# Shaping a minibinder against Lactococcus Pai 1

The target is protease synthase and sporulation negative regulatory protein Pai 1 from Lactococcus, possibly one domain of it. Its binding site comprises an aromatic-rich strand and neighbouring helices and loops.

Target sequence: MTALQGLSIETFTETFGEQNPKADLNLYLKTAFSIHKLRQELDNPNNKFYFVFYEEFLVGYTKLKETKIHRNLVHYNTLEVERIYVKKEFQGCGIGKYLLEYACNKGRQLHKDYVYLSVWEKNEKALGFYKSQKFIESGKRVFNLGTLPQNDLIMMKKIGK

The 68-residue starting minibinder: MKIEVTENEVRVILDEDATPEESEEGYKKYDKIVEELEKKNGGKQFQRVTEKPLKNGKKLTLIEILRR

Folding the sequences together gives this model.
């Protein structure tokens, strides 16, 4: 649990820390990645958490969540890659690709129609990466980083037939 | 691919050059084996581990974080 919390804080801070006020960042970290919150999420059977190692080094993690979306008045079963983080010094080594391939295979095994994720609109590196993995921009949502609204892009990949 | 079972772990080791279809079939067999083992052992949780060898001789390892 402590390793999951520490990695979550580190990777979120690496992604959002330079462009957001410290107070808003700290407020979000305190609530979203508290031990209590992470325990609740881990205890929910719709959530699966995975550590990824490069050799012996813990270099990232992912959270996959079973969910449903509405699309053209139809409900679709989806697997959300709610969190996918790779430590900055290990990015560009194929780890993110491996995690997304695993998510897609898991989604197919669970008979999902789509894998989807949201990505901060200013995270250009991640946007380019998801597009290279055949994810398509399919919508927007707002999330609040403390008191600061942030725009996320919804990206989806069809995996069902 | 190779599946290794130990006292507390089920590990799948993918082929470096596995096709998407081969990988999907491997994960399917792996999930089934883990489910059967846990059922057979009274619901005992096994550590679920996936390995992918890389071209540079290194490996990636994915470990599911067990509930409770």
């Amino acid at each position: 649990m402590t390793a999951l919390q520490g990695l979550s804080i580190e990777t979120f801070t690496e992604t959002f820390g330079e462009q957001n006020p410290k107070a808003d960042l700290n407020l979000y970290l305190k609530t979203a990645f508290s031990i209590h919150k992470l325990r609740q999420e881990l205890d929910n059977p719709n959530n699966k958490f995975y550590f990824v190692f490069y050799e012996e080094f813990l270099v990232g993690y992912t959270k996959l969540k079973e969910t449903k979306i509405h699309r053209n008045l139809v409900h679709y079963n989806t697997l959300e890659v709610e969190r996918i983080y790779v430590k900055k010094e290990f990015q560009g080594c194929g780890i993110g690709k491996y995690l997304l391939e695993y998510a897609c295979n898991k989604g197919r095994q669970l008979h999902k129609d789509y894998v989807y994720l949201s990505v901060w609109e200013k995270n250009e590196k991640a946007l380019g990466f998801y597009k290279s993995q055949k994810f398509i921009e399919s919508g927007k949502r707002v999330f609040n980083l403390g008191t600061l609204p942030q725009n996320d892009l919804i990206m989806m990949k069809k995996i069902g037939k | 691919m190779k599946i290794e079972v130990t006292e507390n772990e089920v590990r799948v080791i993918l082929d470096e050059d596995a096709t998407p279809e081969e990988s999907e079939e491997g994960y399917k067999k792996y999930d089934k084996i883990v489910e059967e083992l846990e059922k057979k052992n009274g619901g005992k949780q096994f550590q679920r581990v996936t390995e992918k060898p890389l071209k540079n001789g290194k490996k990636l390892t994915l470990i599911e974080i067990l509930r409770r």

Nothing here has been made or assayed; structures and outcomes alike are computed.

The binder's fourth strand and adjoining loop pair with the target backbone from Phe49 to Glu55, while its first helix meets the target helix bearing Tyr102. Substitutions always refer to the binder, and each design is built on and compared with the incumbent, the best design so far.

## The first helix and the start of the pairing strand

Binder Lys28 grazes target Gln109, binder Lys58 rests on target Tyr54 and Glu55, and binder Lys59 pairs with that glutamate's backbone. Consider K28N+K58Q+K59R, which is predicted to leave binding much as it is. The new asparagine hydrogen-bonds to target Gln109, and the arginine forms salt bridges with target Glu55 and Glu56. Competition from water may limit their value.

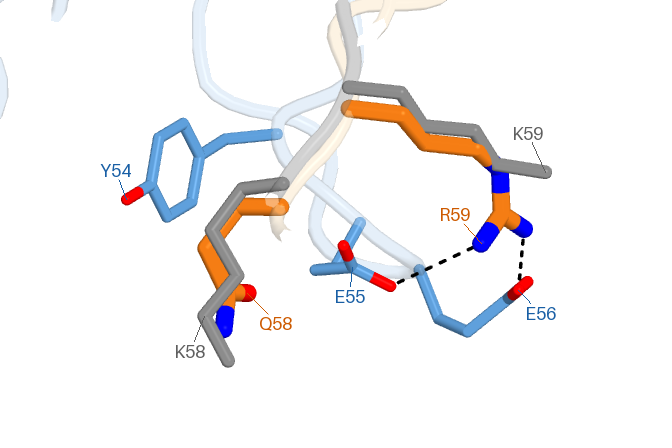
K59R and K58Q beside target Tyr54, Glu55 and Glu56, with old side chains gray, new ones orange and target residues blue. Throughout, dashed lines are the polar contacts of just the one model drawn; a bond that most other predictions lack is treated as absent in the text.

Y27N+K59S alters the same Lys59 and a helix tyrosine lying against target Tyr102 and Asn105. For this variant, modelled binding is about the same. The asparagine makes little contact, but the serine hydrogen-bonds to target Glu55 and binder Glu24 gains a salt bridge to target Arg108, perhaps compensating.

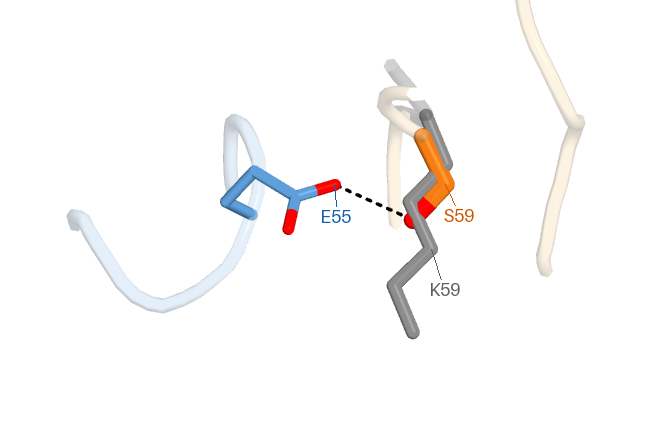
K59S beside target Glu55.

S23M+K58L replaces a helix serine that skims target Asn105 and the lysine over target Tyr54 and Glu55. The pair makes no appreciable difference to predicted binding. Methionine only brushes target Glu101 and leucine keeps the lysine's partners, so the interface changes little. The starting design remains the incumbent.

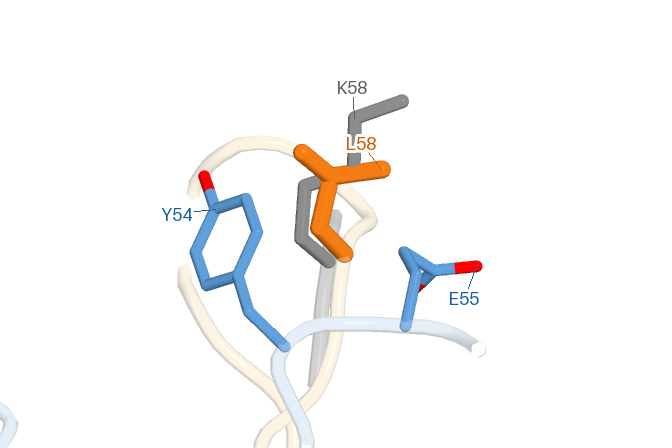
K58L beside target Tyr54 and Glu55.

## The terminal loop and its neighbours

In the binder's terminal loop, Ile65 contacts target Leu4, Leu42, Phe49 and Phe51. Binder Arg67 lies against target Leu42, Asp43 and Pro45, near the like charge of target Lys48. If the binder takes on I65L+R67K, its engagement is expected to improve, and this design becomes the incumbent. Leucine keeps both phenylalanine contacts, while lysine hydrogen-bonds to the target backbone at Leu42, Asn44 and Asn47. An ammonium group suits clustered carbonyls, and repulsion may ease, although neither substitution is isolated.

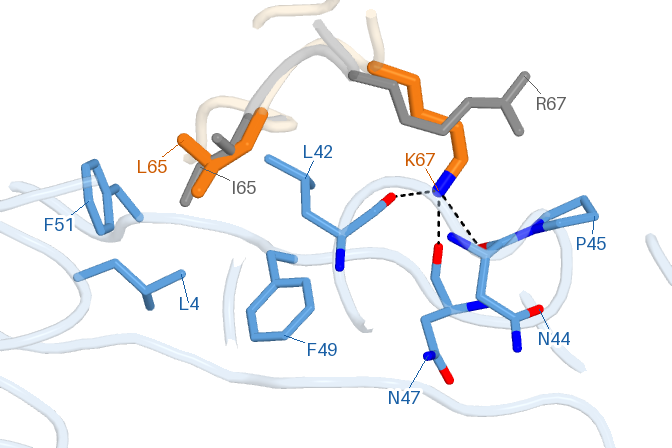
I65L and R67K among target Leu42, Asn44, Asn47, Phe49 and Phe51.

Binder Tyr27 touches target Tyr102 and Asn105, binder Tyr30 has no stable partner, and binder Glu64 rests on target Tyr50 and forms a salt bridge with target Lys48. There is reason to expect that Y27E+Y30L+E64N makes binding neither stronger nor weaker. The glutamate hydrogen-bonds to target Asn105, while the asparagine trades the salt bridge for a bond to target Phe49's backbone. Binder Lys67 also loses part of its bonding, so gains and losses may cancel.

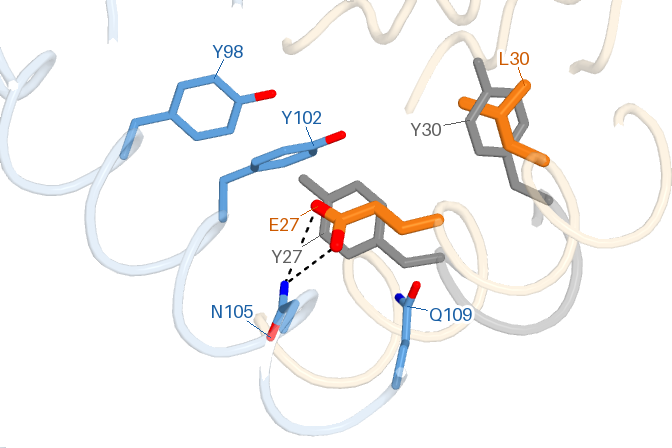
Y27E and Y30L with target Tyr102, Asn105 and Gln109.

Binder Thr61 pairs with the backbone of target Phe53, and binder Glu64 meets target Lys48 and Tyr50. Consider T61I+E64Y, which greatly worsens predicted binding. The variant cannot be placed reliably on the target, so no contacts explain the loss.

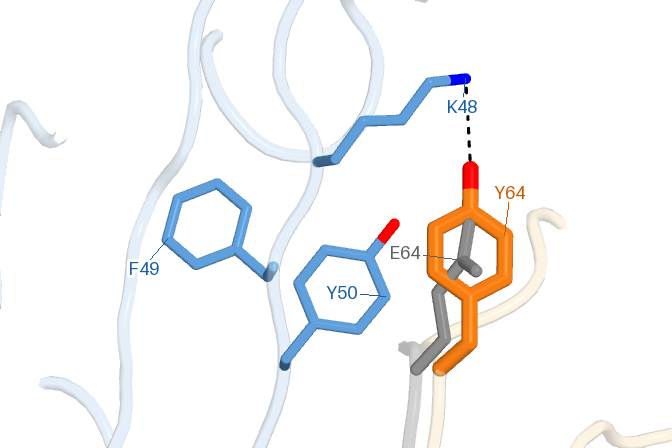
E64Y with target Lys48, Phe49 and Tyr50.

L65E changes only the leucine touching target Leu4, Phe49 and Phe51. For this variant, the modelled interface is weaker. Glutamate keeps the backbone pairing and both rings but loses target Leu4, and binder Asp31 loses its salt bridge to target Lys106. Placing a charge on a nonpolar patch is probably costly.

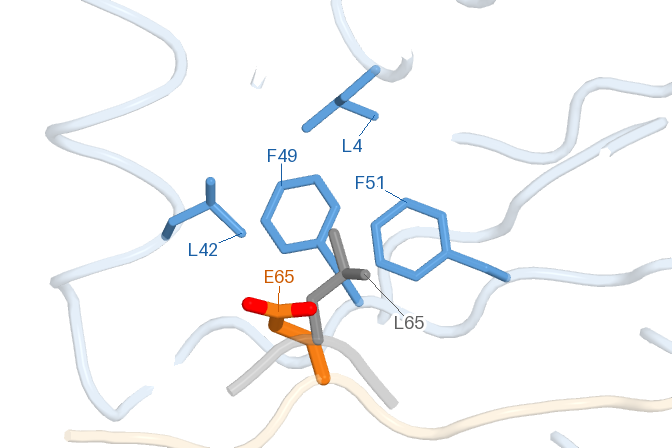
L65E with target Leu4, Leu42, Phe49 and Phe51.

N56L+K58G+L65R alters that same leucine, a loop asparagine hydrogen-bonded to target Tyr54, and the lysine lying on that tyrosine. Together they make predicted binding far worse. The hydrogen bond disappears, glycine offers almost no contact, and arginine reaches target Leu42 but leaves Leu4 and Phe51. Damage at both ends of the pairing strand may explain the size of the loss.

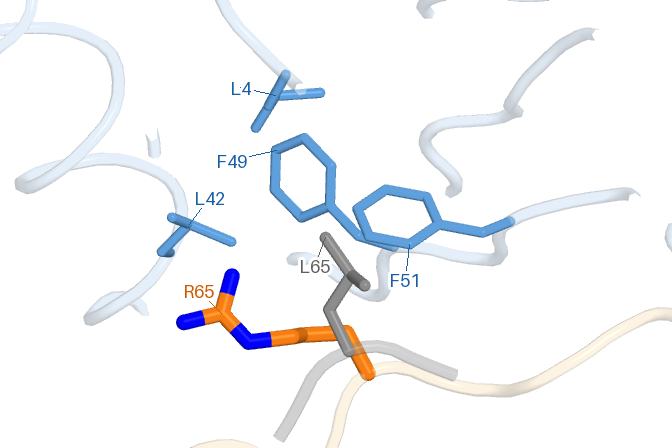
L65R with target Leu4, Leu42, Phe49 and Phe51.

Binder Asp31 forms a salt bridge with target Lys106, while binder Leu65 covers the phenylalanine patch. With D31K+L65E, engagement is expected to be impaired. The lysine merely grazes target Gln109, and the glutamate again faces nonpolar residues. L65E alone already loses the bridge and fares worse, so the contribution of D31K is unclear.

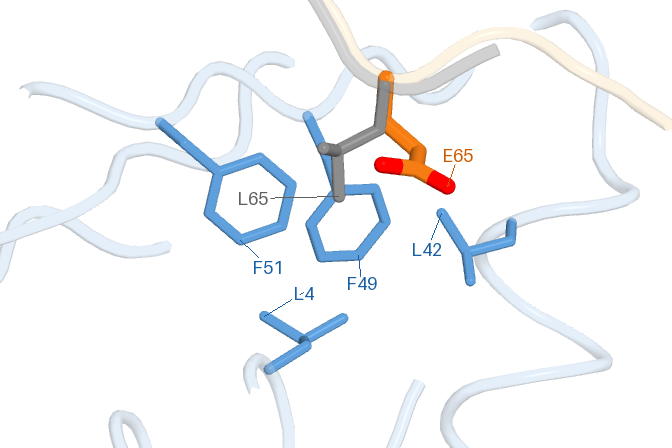
L65E among target Leu4, Leu42, Phe49 and Phe51.

## The sheet and the target's tyrosines

D31P+L54D+K58E replaces the helix aspartate paired with target Lys106 and the strand leucine and lysine lying against target Tyr54. There is reason to expect much weaker binding. Proline touches target Gln109 without a salt bridge and may distort the helix. The glutamate hydrogen-bonds to target Tyr54, but the aspartate scarcely reaches it and binder Asn56 loses its bond there. Acids near target Glu55 may add repulsion.

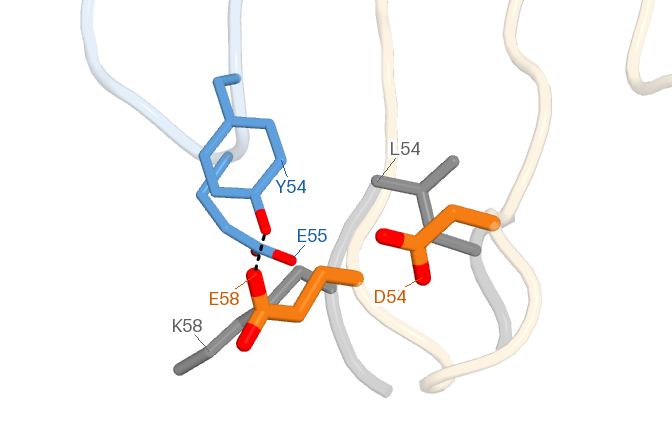
K58E and L54D beside target Tyr54 and Glu55.

Binder Tyr27 contacts target Tyr102 and Asn105, binder Thr50 skims target Tyr98 and Tyr102, and binder Ile63 rests on target Phe53. Consider Y27T+T50W+I63M, which lowers predicted affinity. Tryptophan settles against target Tyr102 and methionine preserves the isoleucine's contacts, while threonine touches target Gln109 instead of the tyrosine's partners. Since an earlier design tolerates losing that tyrosine, the contacts offer no clear explanation.

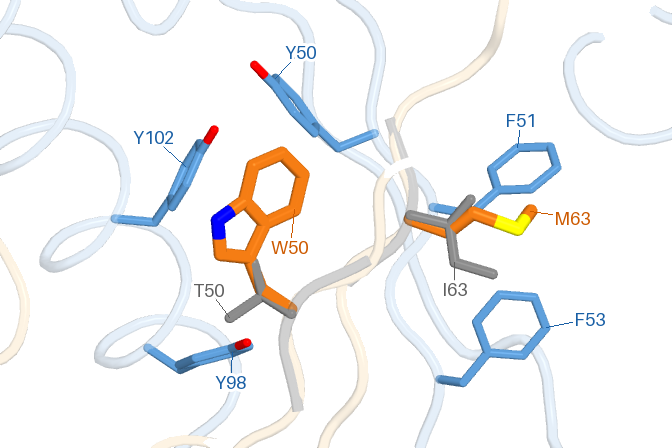
I63M and T50W with target Phe51, Phe53, Tyr98 and Tyr102.

K58L+T61V+L62E changes the lysine on target Tyr54, the threonine paired with target Phe53, and a leucine nestled among target Tyr50, Val52, Tyr98 and Tyr102. For this variant, computed binding is far worse, and no trustworthy arrangement emerges. Burying a carboxylate is a plausible cause, particularly as K58L is tolerated earlier, but T61V may contribute.

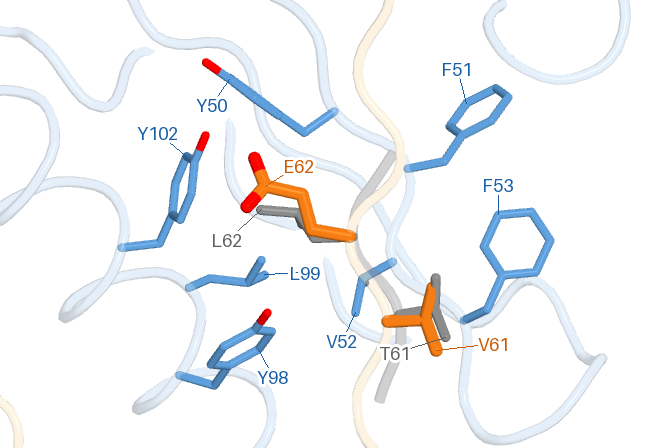
L62E and T61V laid onto the incumbent's pose, with target Tyr50, Val52, Phe53, Tyr98 and Tyr102.

## The rim of the interface

Y27E alone replaces the ring lying against target Tyr102 and Asn105. It improves predicted binding and is carried forward. Glutamate still touches target Tyr102 and now hydrogen-bonds to target Asn105, which may suit this partly polar surface. Its earlier companions, Y30L and E64N, apparently mask the benefit, singly or together.

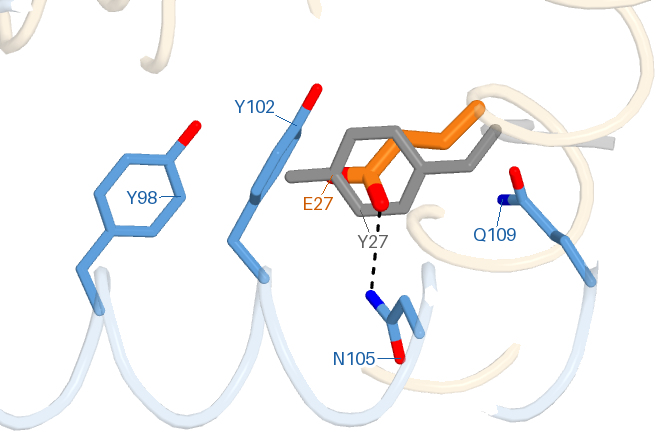
Y27E with target Tyr98, Tyr102, Asn105 and Gln109.

Binder Glu16 and Tyr30 have no lasting target contact, whereas binder Lys52, on the third strand, lies against target Tyr98. If the binder takes on E16P+Y30H+K52R, modelled engagement is enhanced, and all three enter the incumbent. Arginine keeps the tyrosine contact and adds a salt bridge to target Glu101, a plausible source of the gain. Proline and histidine have no stable target partners but could act through the fold.

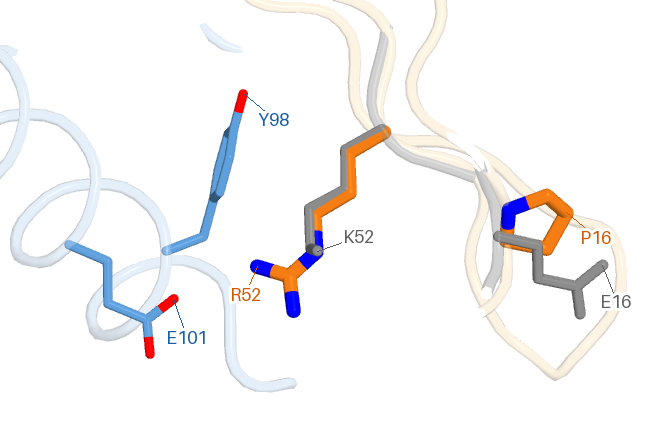
K52R and E16P, with target Tyr98 and Glu101.

K58R+K67L replaces the lysine over target Tyr54 and Glu55 and the lysine bonded to the target backbone around Asn44. There is reason to expect weaker binding. Arginine keeps the former's partners. Leucine touches target Arg39, Leu42 and Asp43, but its side chain cannot donate hydrogen bonds, which probably accounts for the loss.

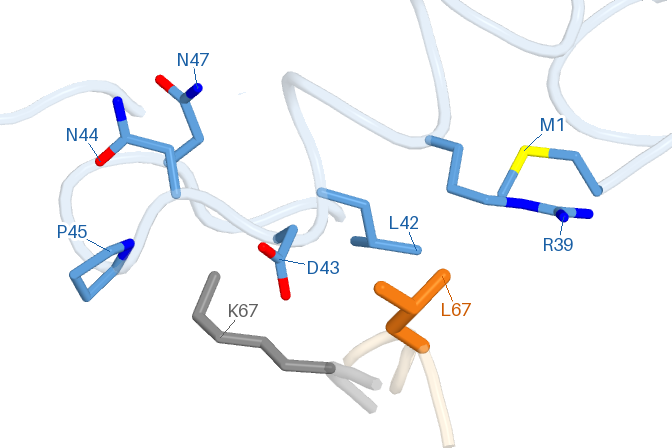
K67L with target Arg39, Leu42, Asp43, Asn44 and Asn47.

Binder Thr50 only skims target Tyr98 and Tyr102. Consider T50I, which leaves predicted binding about level and is not retained. Isoleucine touches the rings just as lightly, so its added hydrophobicity seems to go unused.

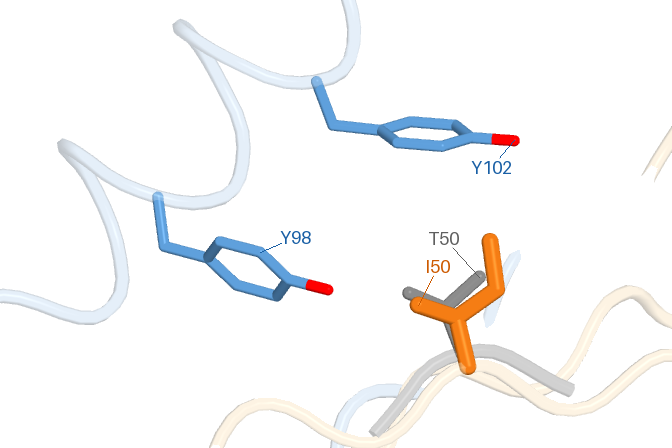
T50I beside target Tyr98 and Tyr102.

## What the target asks of a binder

The best design carries E16P+Y27E+Y30H+K52R+I65L+R67K. It is predicted to bind far better than the starting design, through a confidently modelled interface.

Final sequence: MKIEVTENEVRVILDPDATPEESEEGEKKHDKIVEELEKKNGGKQFQRVTERPLKNGKKLTLIELLKR

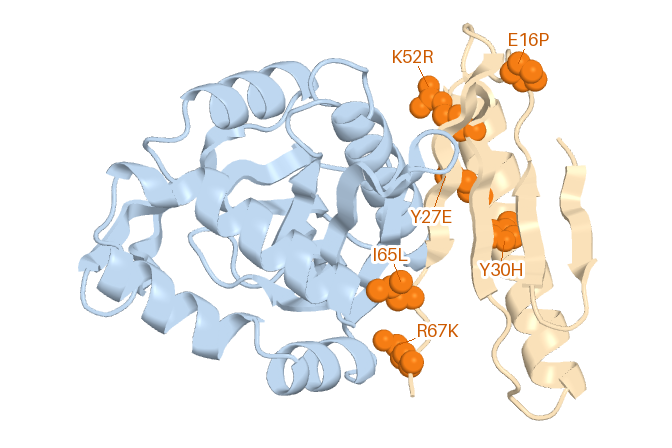
The final complex, with the target pale blue, the binder pale orange and side chains that differ from the start as orange spheres.

The predictions favor a binder strand paired with target Phe49 through Glu55 and supported by nonpolar side chains. Binder Leu60 and Leu62 cover the tyrosine-rich surface, while binder Ile63 and Leu65 meet the phenylalanines. Binder Leu54 and Asn56 appear worth keeping beside target Tyr54, though neither is changed alone.

Around this core, the predictions favor well-placed polar groups: binder Glu27 toward target Asn105, binder Arg52 toward target Glu101, and binder Lys67 toward the target backbone around Asn44. Only the first is supported by a single substitution. Binder Asp31 retains its salt bridge to target Lys106, while binder positions 58 and 59 tolerate some variety.

The predictions disfavor charge at binder position 65. Less certainly, because the evidence comes from combined substitutions, they also disfavor acids at binder positions 54 and 62, proline at 31, leucine at 67, and replacing Thr61 with isoleucine or valine.